Shaping a minibinder for bacterial 50S ribosomal protein L10

A phenylalanine on a helix of the target, ribosomal protein L10, marks a hydrophobic patch beside a strand that offers backbone pairing. Basic side chains line the same helix.

Target sequence: MALNLQDKQAIVAEVSEVAKGALSAVVADSRGVTVDKMTELRKAGREAGVYMRVVRNTLLRRVVEGTQFECLKDTFVGPTLIAYSMEHPGAAARLFKRVRESECKI

Starting binder: QSYKFLFGEFNGKEGIYMAIPNPSDKQLEQLEELAKEFREDFRKELEEAKRRGGPDAEEDIRSLRENIEYTDEFIRRIKARQ

Predicted structure:
């Protein structure tokens, strides 16, 4: 058992609360992203007004339920990085494009 | 609404999906400008891949054309909401 009920509820509560203030949400596959890289992404995101978190897709369905982002539920396949743009609506997309260019060939 | 907005694959997956609930006219303008910037970048990468040639370049060309098509669709959808 990877997470208990309290841990799952805390994740859903945290990510759902951030969603309430978000201008947009971006969803991307998180497979292969290291812990060090994720920490780096979160730091860069905070500076750009972007909140990012890797969440299992079953929890993400609960996170978006009842929010303005419920339309994303059909995109959740596998381990998912969700990113909320809190200030500029395109900030998360720009950050992901920058990361793609800096990591490696795709 | 969610939008598929291709940058190529991120960790082996196609596309990035974006949802933009109830955007203001300013936010729609900001997103259109961003998408045009991405489209120009993809166009430059596409021309470079064409000059490189070879079998690896063919895959890049296909992927970059898809990214441009998705970016064009994104721009169309943004404009339609204005």
């Amino acid at each position: 058992m990877a997470l208990n009920l309290q841990d799952k509820q805390a994740i859903v509560a945290e990510v759902s609360e951030v969603a309430k203030g978000a201008l947009s949400a971006v969803v991307a596959d998180s497979r292969g992203v290291t812990v060090d890289k994720m920490t780096e992404l979160r730091k860069a995101g905070r500076e750009a007004g972007v909140y990012m978190r890797v969440v299992r897709n079953t929890l993400l369905r609960r996170v978006v339920e009842g929010t303005q982002f419920e339309c994303l539920k059909d995109t959740f396949v596998g381990p998912t990085l969700i990113a909320y743009s809190m200030e500029h609506p395109g900030a998360a997309a720009r950050l992901f494009k920058r990361v793609r260019e800096s990591e490696c060939k795709i | 609404q969610s939008y598929k907005f291709l940058f190529g694959e991120f960790n082996g997956k196609e596309g990035i999906y974006m949802a933009i609930p109830n955007p203001s006219d300013k936010q729609l303008e900001q997103l259109e400008e961003l998408a045009k910037e991405f489209r120009e970048d993809f166009r430059k990468e596409l021309e470079e891949a064409k000059r490189r040639g070879g079998p690896d370049a063919e895959e890049d060309i296909r992927s970059l054309r898809e990214n441009i098509e998705y970016t064009d669709e994104f721009i169309r959808r943004i404009k339609a909401r204005q």

The binder's second strand pairs with target Ala25 and Val27, while its first helix lies against the stretch from target His88 to Lys97. All structures and binding outcomes here are computed, not measured. Each round applies binder mutations to the current lead, the best design so far.

1. D41E lengthens a first-helix aspartate that rests against target Lys97 and forms a salt bridge with it. Is the variant predicted to be better, worse or tied? Tied, so the starting design stays. Glu41 keeps the bridge, suggesting that either acid serves here.

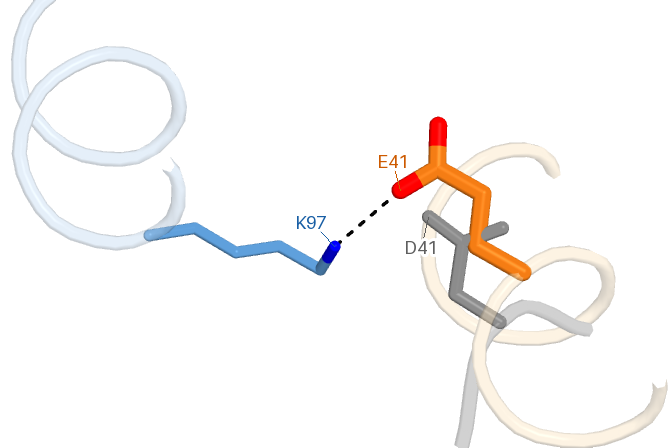
D41E beside target Lys97, with the old side chain gray, the new one orange and target residues blue. These views use one predicted model apiece and draw its polar contacts as dashes; some don't hold up in repeat predictions, and the text doesn't count them.

2. Q30Y replaces a first-helix glutamine lying against target His88 and Pro89. Does the binder become less sticky in the prediction? Yes, and the mutation is dropped. No reliable pose emerges, so crowding by the larger ring is only a possibility.

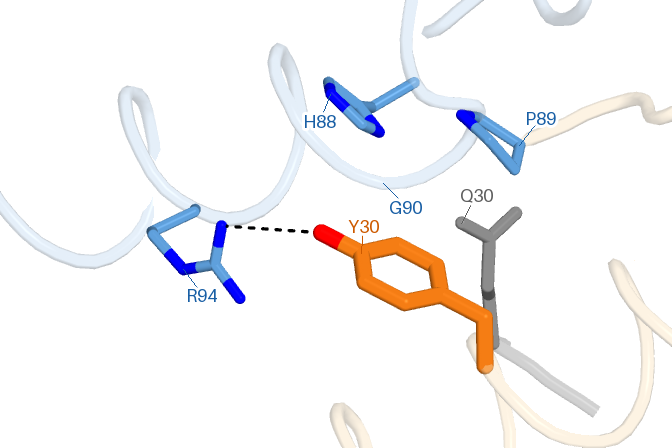
Q30Y with target His88, Pro89, Gly90 and Arg94.

3. I16M, M18Y and P21I alter the second strand and following loop. Binder Ile16 touches target Val26 and Phe96, Met18 touches Val26, and Pro21 touches Gln68 and Phe69. Is the modelled association less stable? Yes, and the current lead stays. The variant cannot be placed with confidence, and no single mutation can be blamed.

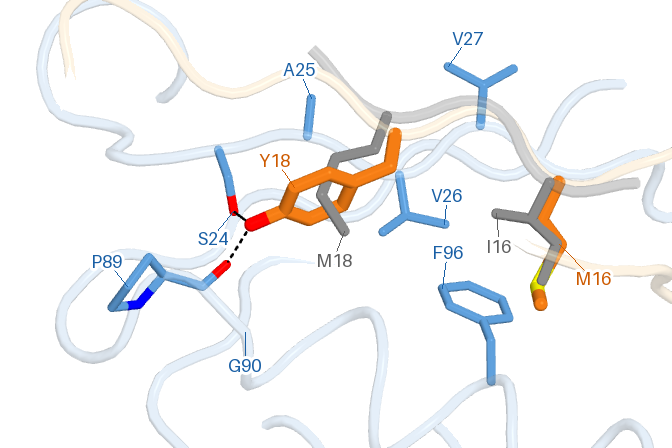
M18Y and I16M with target residues including Val26 and Phe96.

4. I20V trims a loop residue that only grazes target Leu23 and Ser24. Does the prediction come out better, worse or level? Better, and I20V is carried forward. Val20 grazes the same pair, so the contacts do not explain the gain.

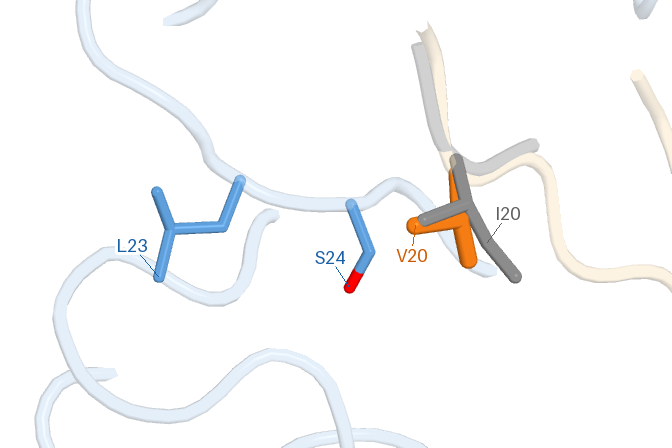
I20V beside target Leu23 and Ser24.

5. F7W, Y17F and Q27I come together. Binder Phe7 contacts target Lys97 and Arg100, Tyr17 pairs with Val27 and touches Thr75, and Gln27 meets Pro89. Is the binder expected to lose stickiness? No, it is about equally sticky, and none is kept. Trp7 meets target Ala93, Phe17 retains the backbone pairing, and Ile27 adds target Leu23, with no evident net benefit.

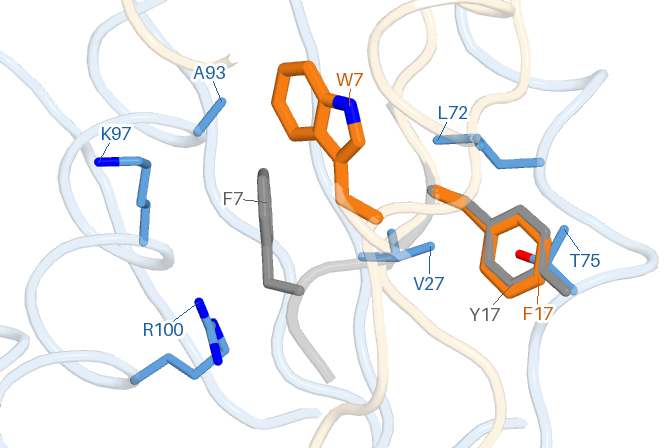
Y17F and F7W with target residues including Val27, Thr75, Ala93 and Lys97.

6. A19E, L31I and F38L change three hydrophobic contacts. Binder Ala19 pairs with target Ala25 and nestles against Phe69 and Leu72, Leu31 touches Pro89, and Phe38 covers Ala93, Arg94 and Lys97. Do they destabilize the predicted association? Yes, greatly, and all are discarded. There is no dependable pose. A charge at the greasy position 19 is a plausible cause, but it is not tested alone.

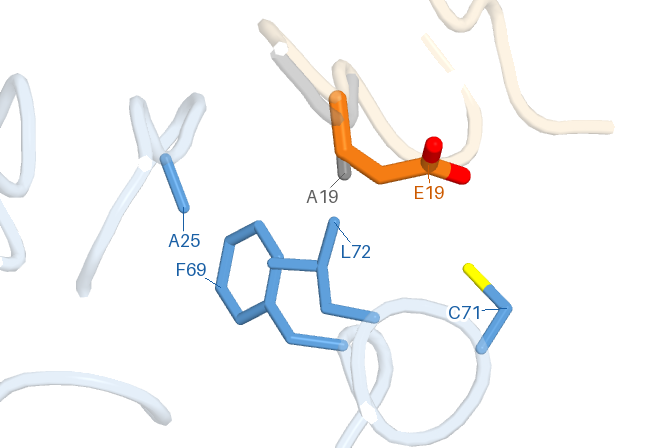
A19E with target Ala25, Phe69, Cys71 and Leu72.

7. E9N, N11G and E59N replace two glutamates lacking steady target contact and a loop asparagine that touches target Arg31 and Val33, hydrogen bonding to the former's backbone. Is computed binding better, worse or unchanged? Better, and all three join the current lead. Asn9 makes a backbone hydrogen bond with target Arg100, and Gly11 brushes target Cys104. The new bond or a freer loop may help, though credit cannot be divided.

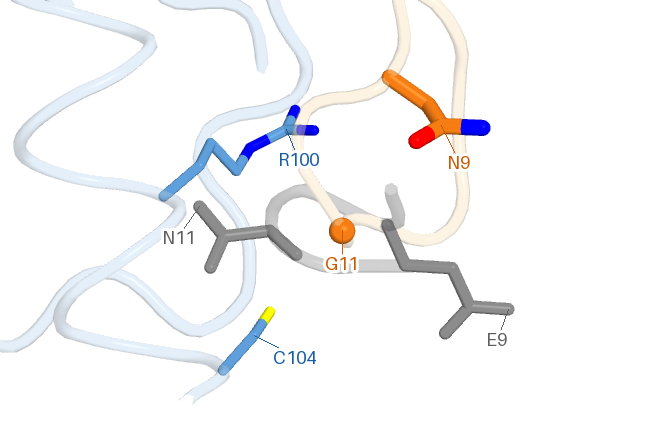
N11G and E9N with target Arg100 and Cys104, the old binder overlaid on the new pose.

8. E14L, Q27T and N67W follow. Binder Glu14 lies against the like-charged target Asp29 and has a backbone hydrogen bond with Arg100, Gln27 touches Pro89, and second-helix Asn67 has no steady partner. Does predicted stickiness fall? No, it rises, and all three are kept. Leu14 meets target Asp29 and Val77, Thr27 retains Pro89, and Trp67 leans on Arg100. Relieved repulsion and an aromatic ring against arginine are both plausible contributors.

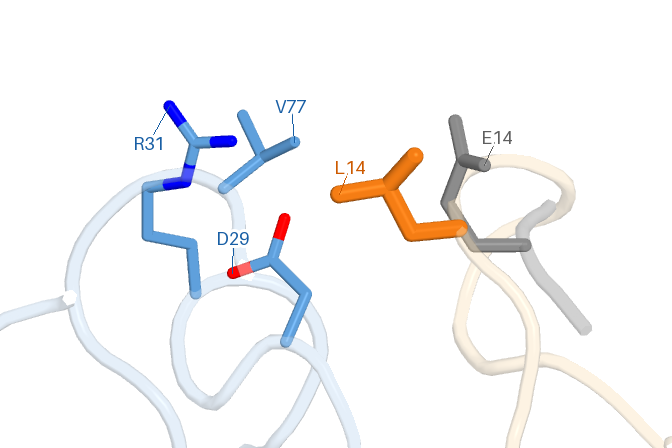
E14L with target Asp29, Arg31 and Val77.

9. K44R swaps a first-helix lysine that makes no lasting target contact. Does the modelled complex become less stable? No, stability is about the same, and the current lead stands. Arg44 keeps the charge and likewise finds no partner.

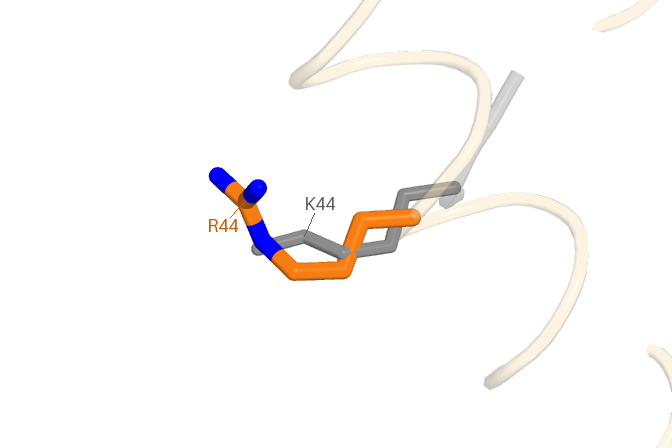
K44R, with no target residue near enough to draw.

10. Y3H, K4R and E69A replace two residues without steady target contact, plus first-strand Lys4, which hydrogen bonds to the backbone of target Cys71 and touches Leu72. Is the forecast better, worse or a tie? Far worse, so none is kept. Arg4 touches Cys71 without that bond, and binder Phe7 and Phe10 lose some packing, which may reflect a poorly seated first strand.

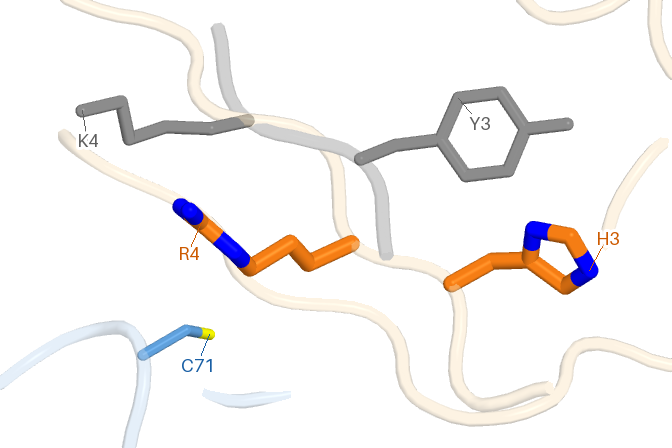
K4R and Y3H near target Cys71, the old binder overlaid on the new pose.

11. K4R alone replaces the lysine that meets target Cys71 and Leu72. Is the binder predicted to be less sticky? Yes, and Lys4 stays. Arg4 preserves the hydrogen bond and rests on Cys71 instead of Leu72, a shift that does not clearly explain the loss.

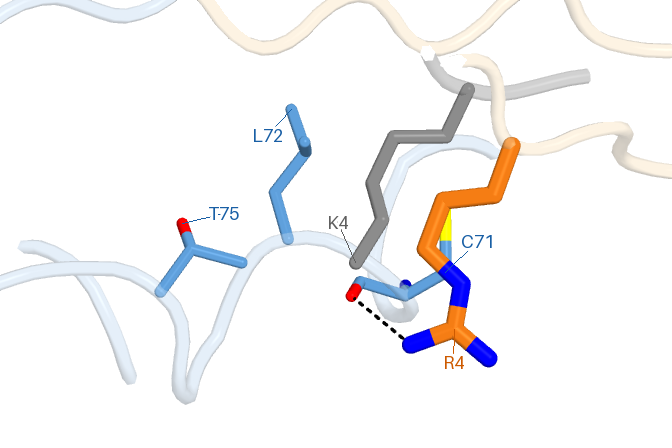
K4R with target Cys71, Leu72 and Thr75.

12. E66R reverses the charge of a second-helix residue with no persistent target contact. Does the computed association lose stability? Yes, and the mutation is set aside. Arg66 has no steady partner either, but binder Lys4 loses its hold on target Cys71 and Leu72, suggesting an indirect effect.

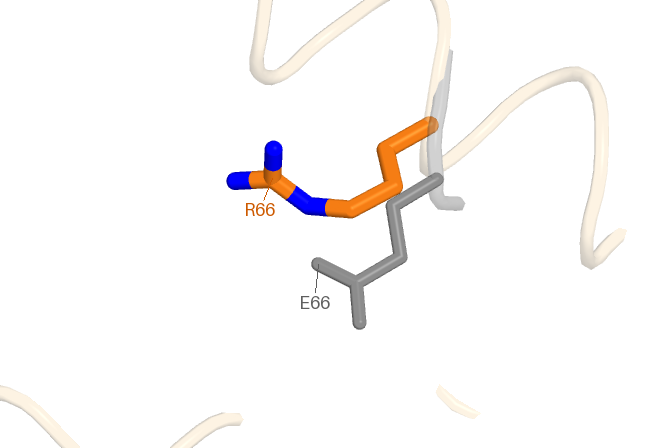
E66R, with no target residue close enough to show.

13. Y3H, K4R and Y70N replace two tyrosines lacking steady target contact and the lysine at target Cys71 and Leu72. Better, worse or tied in the prediction? Tied, leaving the current lead in place. Arg4 lies against target Leu72 and Thr75 without the hydrogen bond, so losing that bond need not be costly.

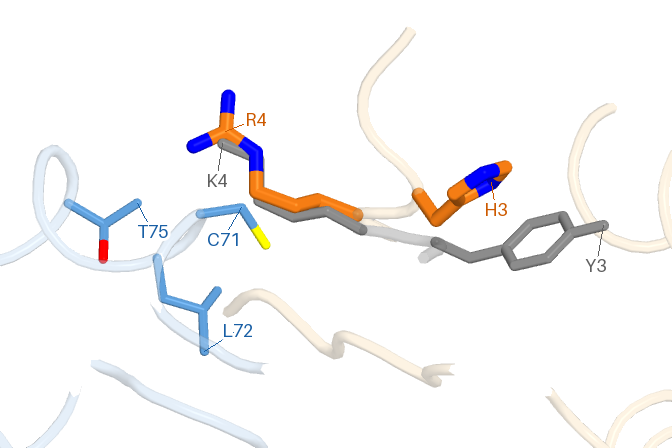
K4R and Y3H with target Cys71, Leu72 and Thr75.

14. Y3H alone changes a loop tyrosine with no regular target partner. Does modelled stickiness drop? Yes, sharply, and Tyr3 stays. His3 also makes no steady contact. Elsewhere, binder Phe7 loses target Val26 and Met18 loses Ser24, but other contacts form, and the size of the drop is unexplained.

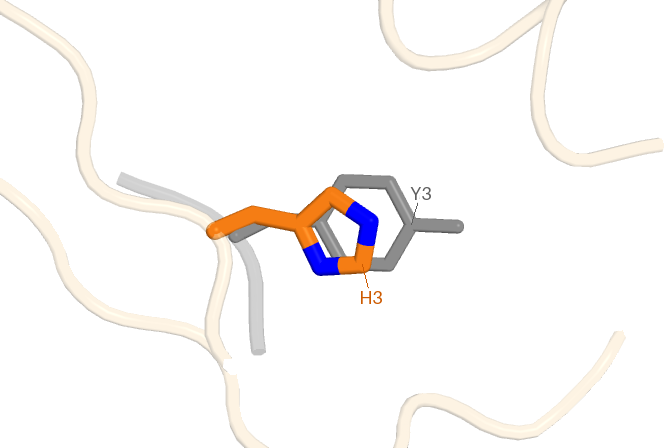
Y3H, with no target residue within drawing range.

15. M18V shortens a second-strand methionine resting on target Ser24 and Val26. Is the association expected to be less stable? Yes, much less, and Met18 is retained. Val18 only skims target Ser24 and Ala25, so it probably lacks the reach to cover this surface.

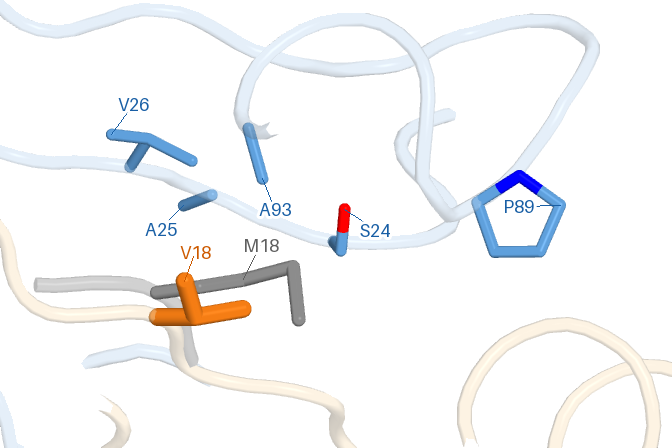
M18V with target residues including Ser24, Ala25 and Val26.

16. Y3H, K4R and G15P change the partnerless tyrosine, the lysine at target Cys71 and Leu72, and a second-strand glycine grazing target Val27 and Ala28. Is predicted binding better, worse or even? Better, and all three enter the current lead. Arg4 hydrogen bonds to the Cys71 backbone and lies against Cys71, Leu72 and Thr75, while His3 and Pro15 touch the target only lightly. Since Y3H and K4R each fare worse alone, proline may shape the strand in a way that suits them, but G15P is never tested separately.

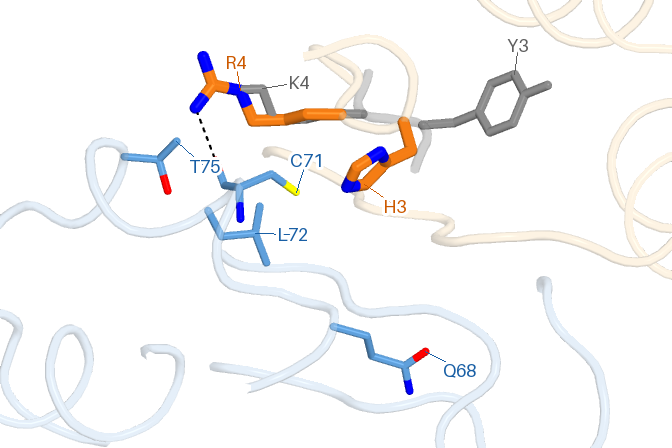
K4R and Y3H with target Gln68, Cys71, Leu72 and Thr75.

17. I16E, V20T and S63G replace an isoleucine set against target Ala28 and Phe96, a valine brushing Leu23 and Ser24, and a serine brushing Arg100. Does the binder become less sticky in the model? Yes, far less, and none is kept. Glu16 hardly engages the target, and binder Arg4 loses target Cys71 and Leu72. Charge in the hydrophobic patch is a likely cause, though the other mutations may contribute.

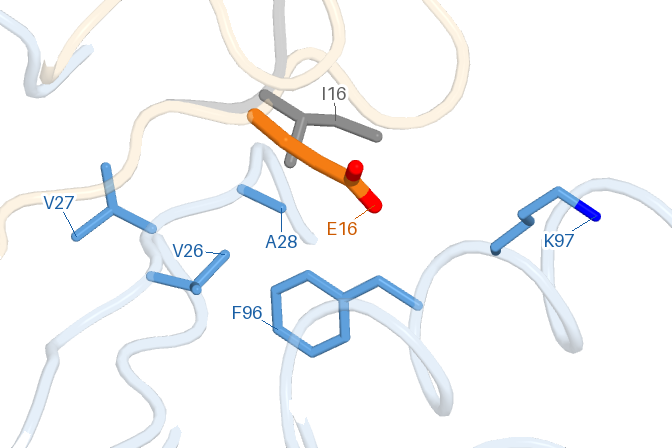
I16E with target residues including Val27, Ala28 and Phe96.

The best design overall comes from round 16. It carries Y3H, K4R, E9N, N11G, E14L, G15P, I20V, Q27T, E59N and N67W, and is predicted to bind far better than the start, with a confidently modelled interface.

Final binder: QSHRFLFGNFGGKLPIYMAVPNPSDKTLEQLEELAKEFREDFRKELEEAKRRGGPDAENDIRSLREWIEYTDEFIRRIKARQ

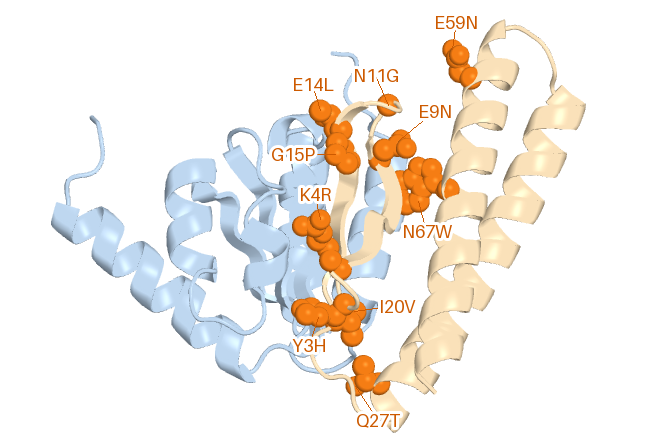
The final complex, with the target pale blue, the binder pale orange and side chains that differ from the start as orange spheres.

The predictions favor a binder whose positions 17 and 19 pair through the backbone with target Val27 and Ala25, surrounded by nonpolar side chains. Binder Phe10 and Ile16 cover target Phe96, the long Met18 reaches Val26 and Ala93, and the small Ala19 fits against Phe69 and Leu72.

Along the target's basic helix, the favored design combines acids and aromatic rings. Binder Glu37, Asp41 and Glu45 form salt bridges with target Arg94, Lys97 and Arg100, respectively, while binder Phe38, Phe42 and Trp67 lie against those basic residues. At the edges, it places an uncharged residue at position 14 beside target Asp29 and a long basic one at position 4 beside target Cys71, where the choice of lysine or arginine depends on context.

The predictions argue against shortening Met18 to valine, putting tyrosine at 30 or arginine at 66, and making Y3H or K4R alone. Less directly, they discourage acids at 16 and 19. Even positions without steady target contact can matter, so each combination needs its own evaluation.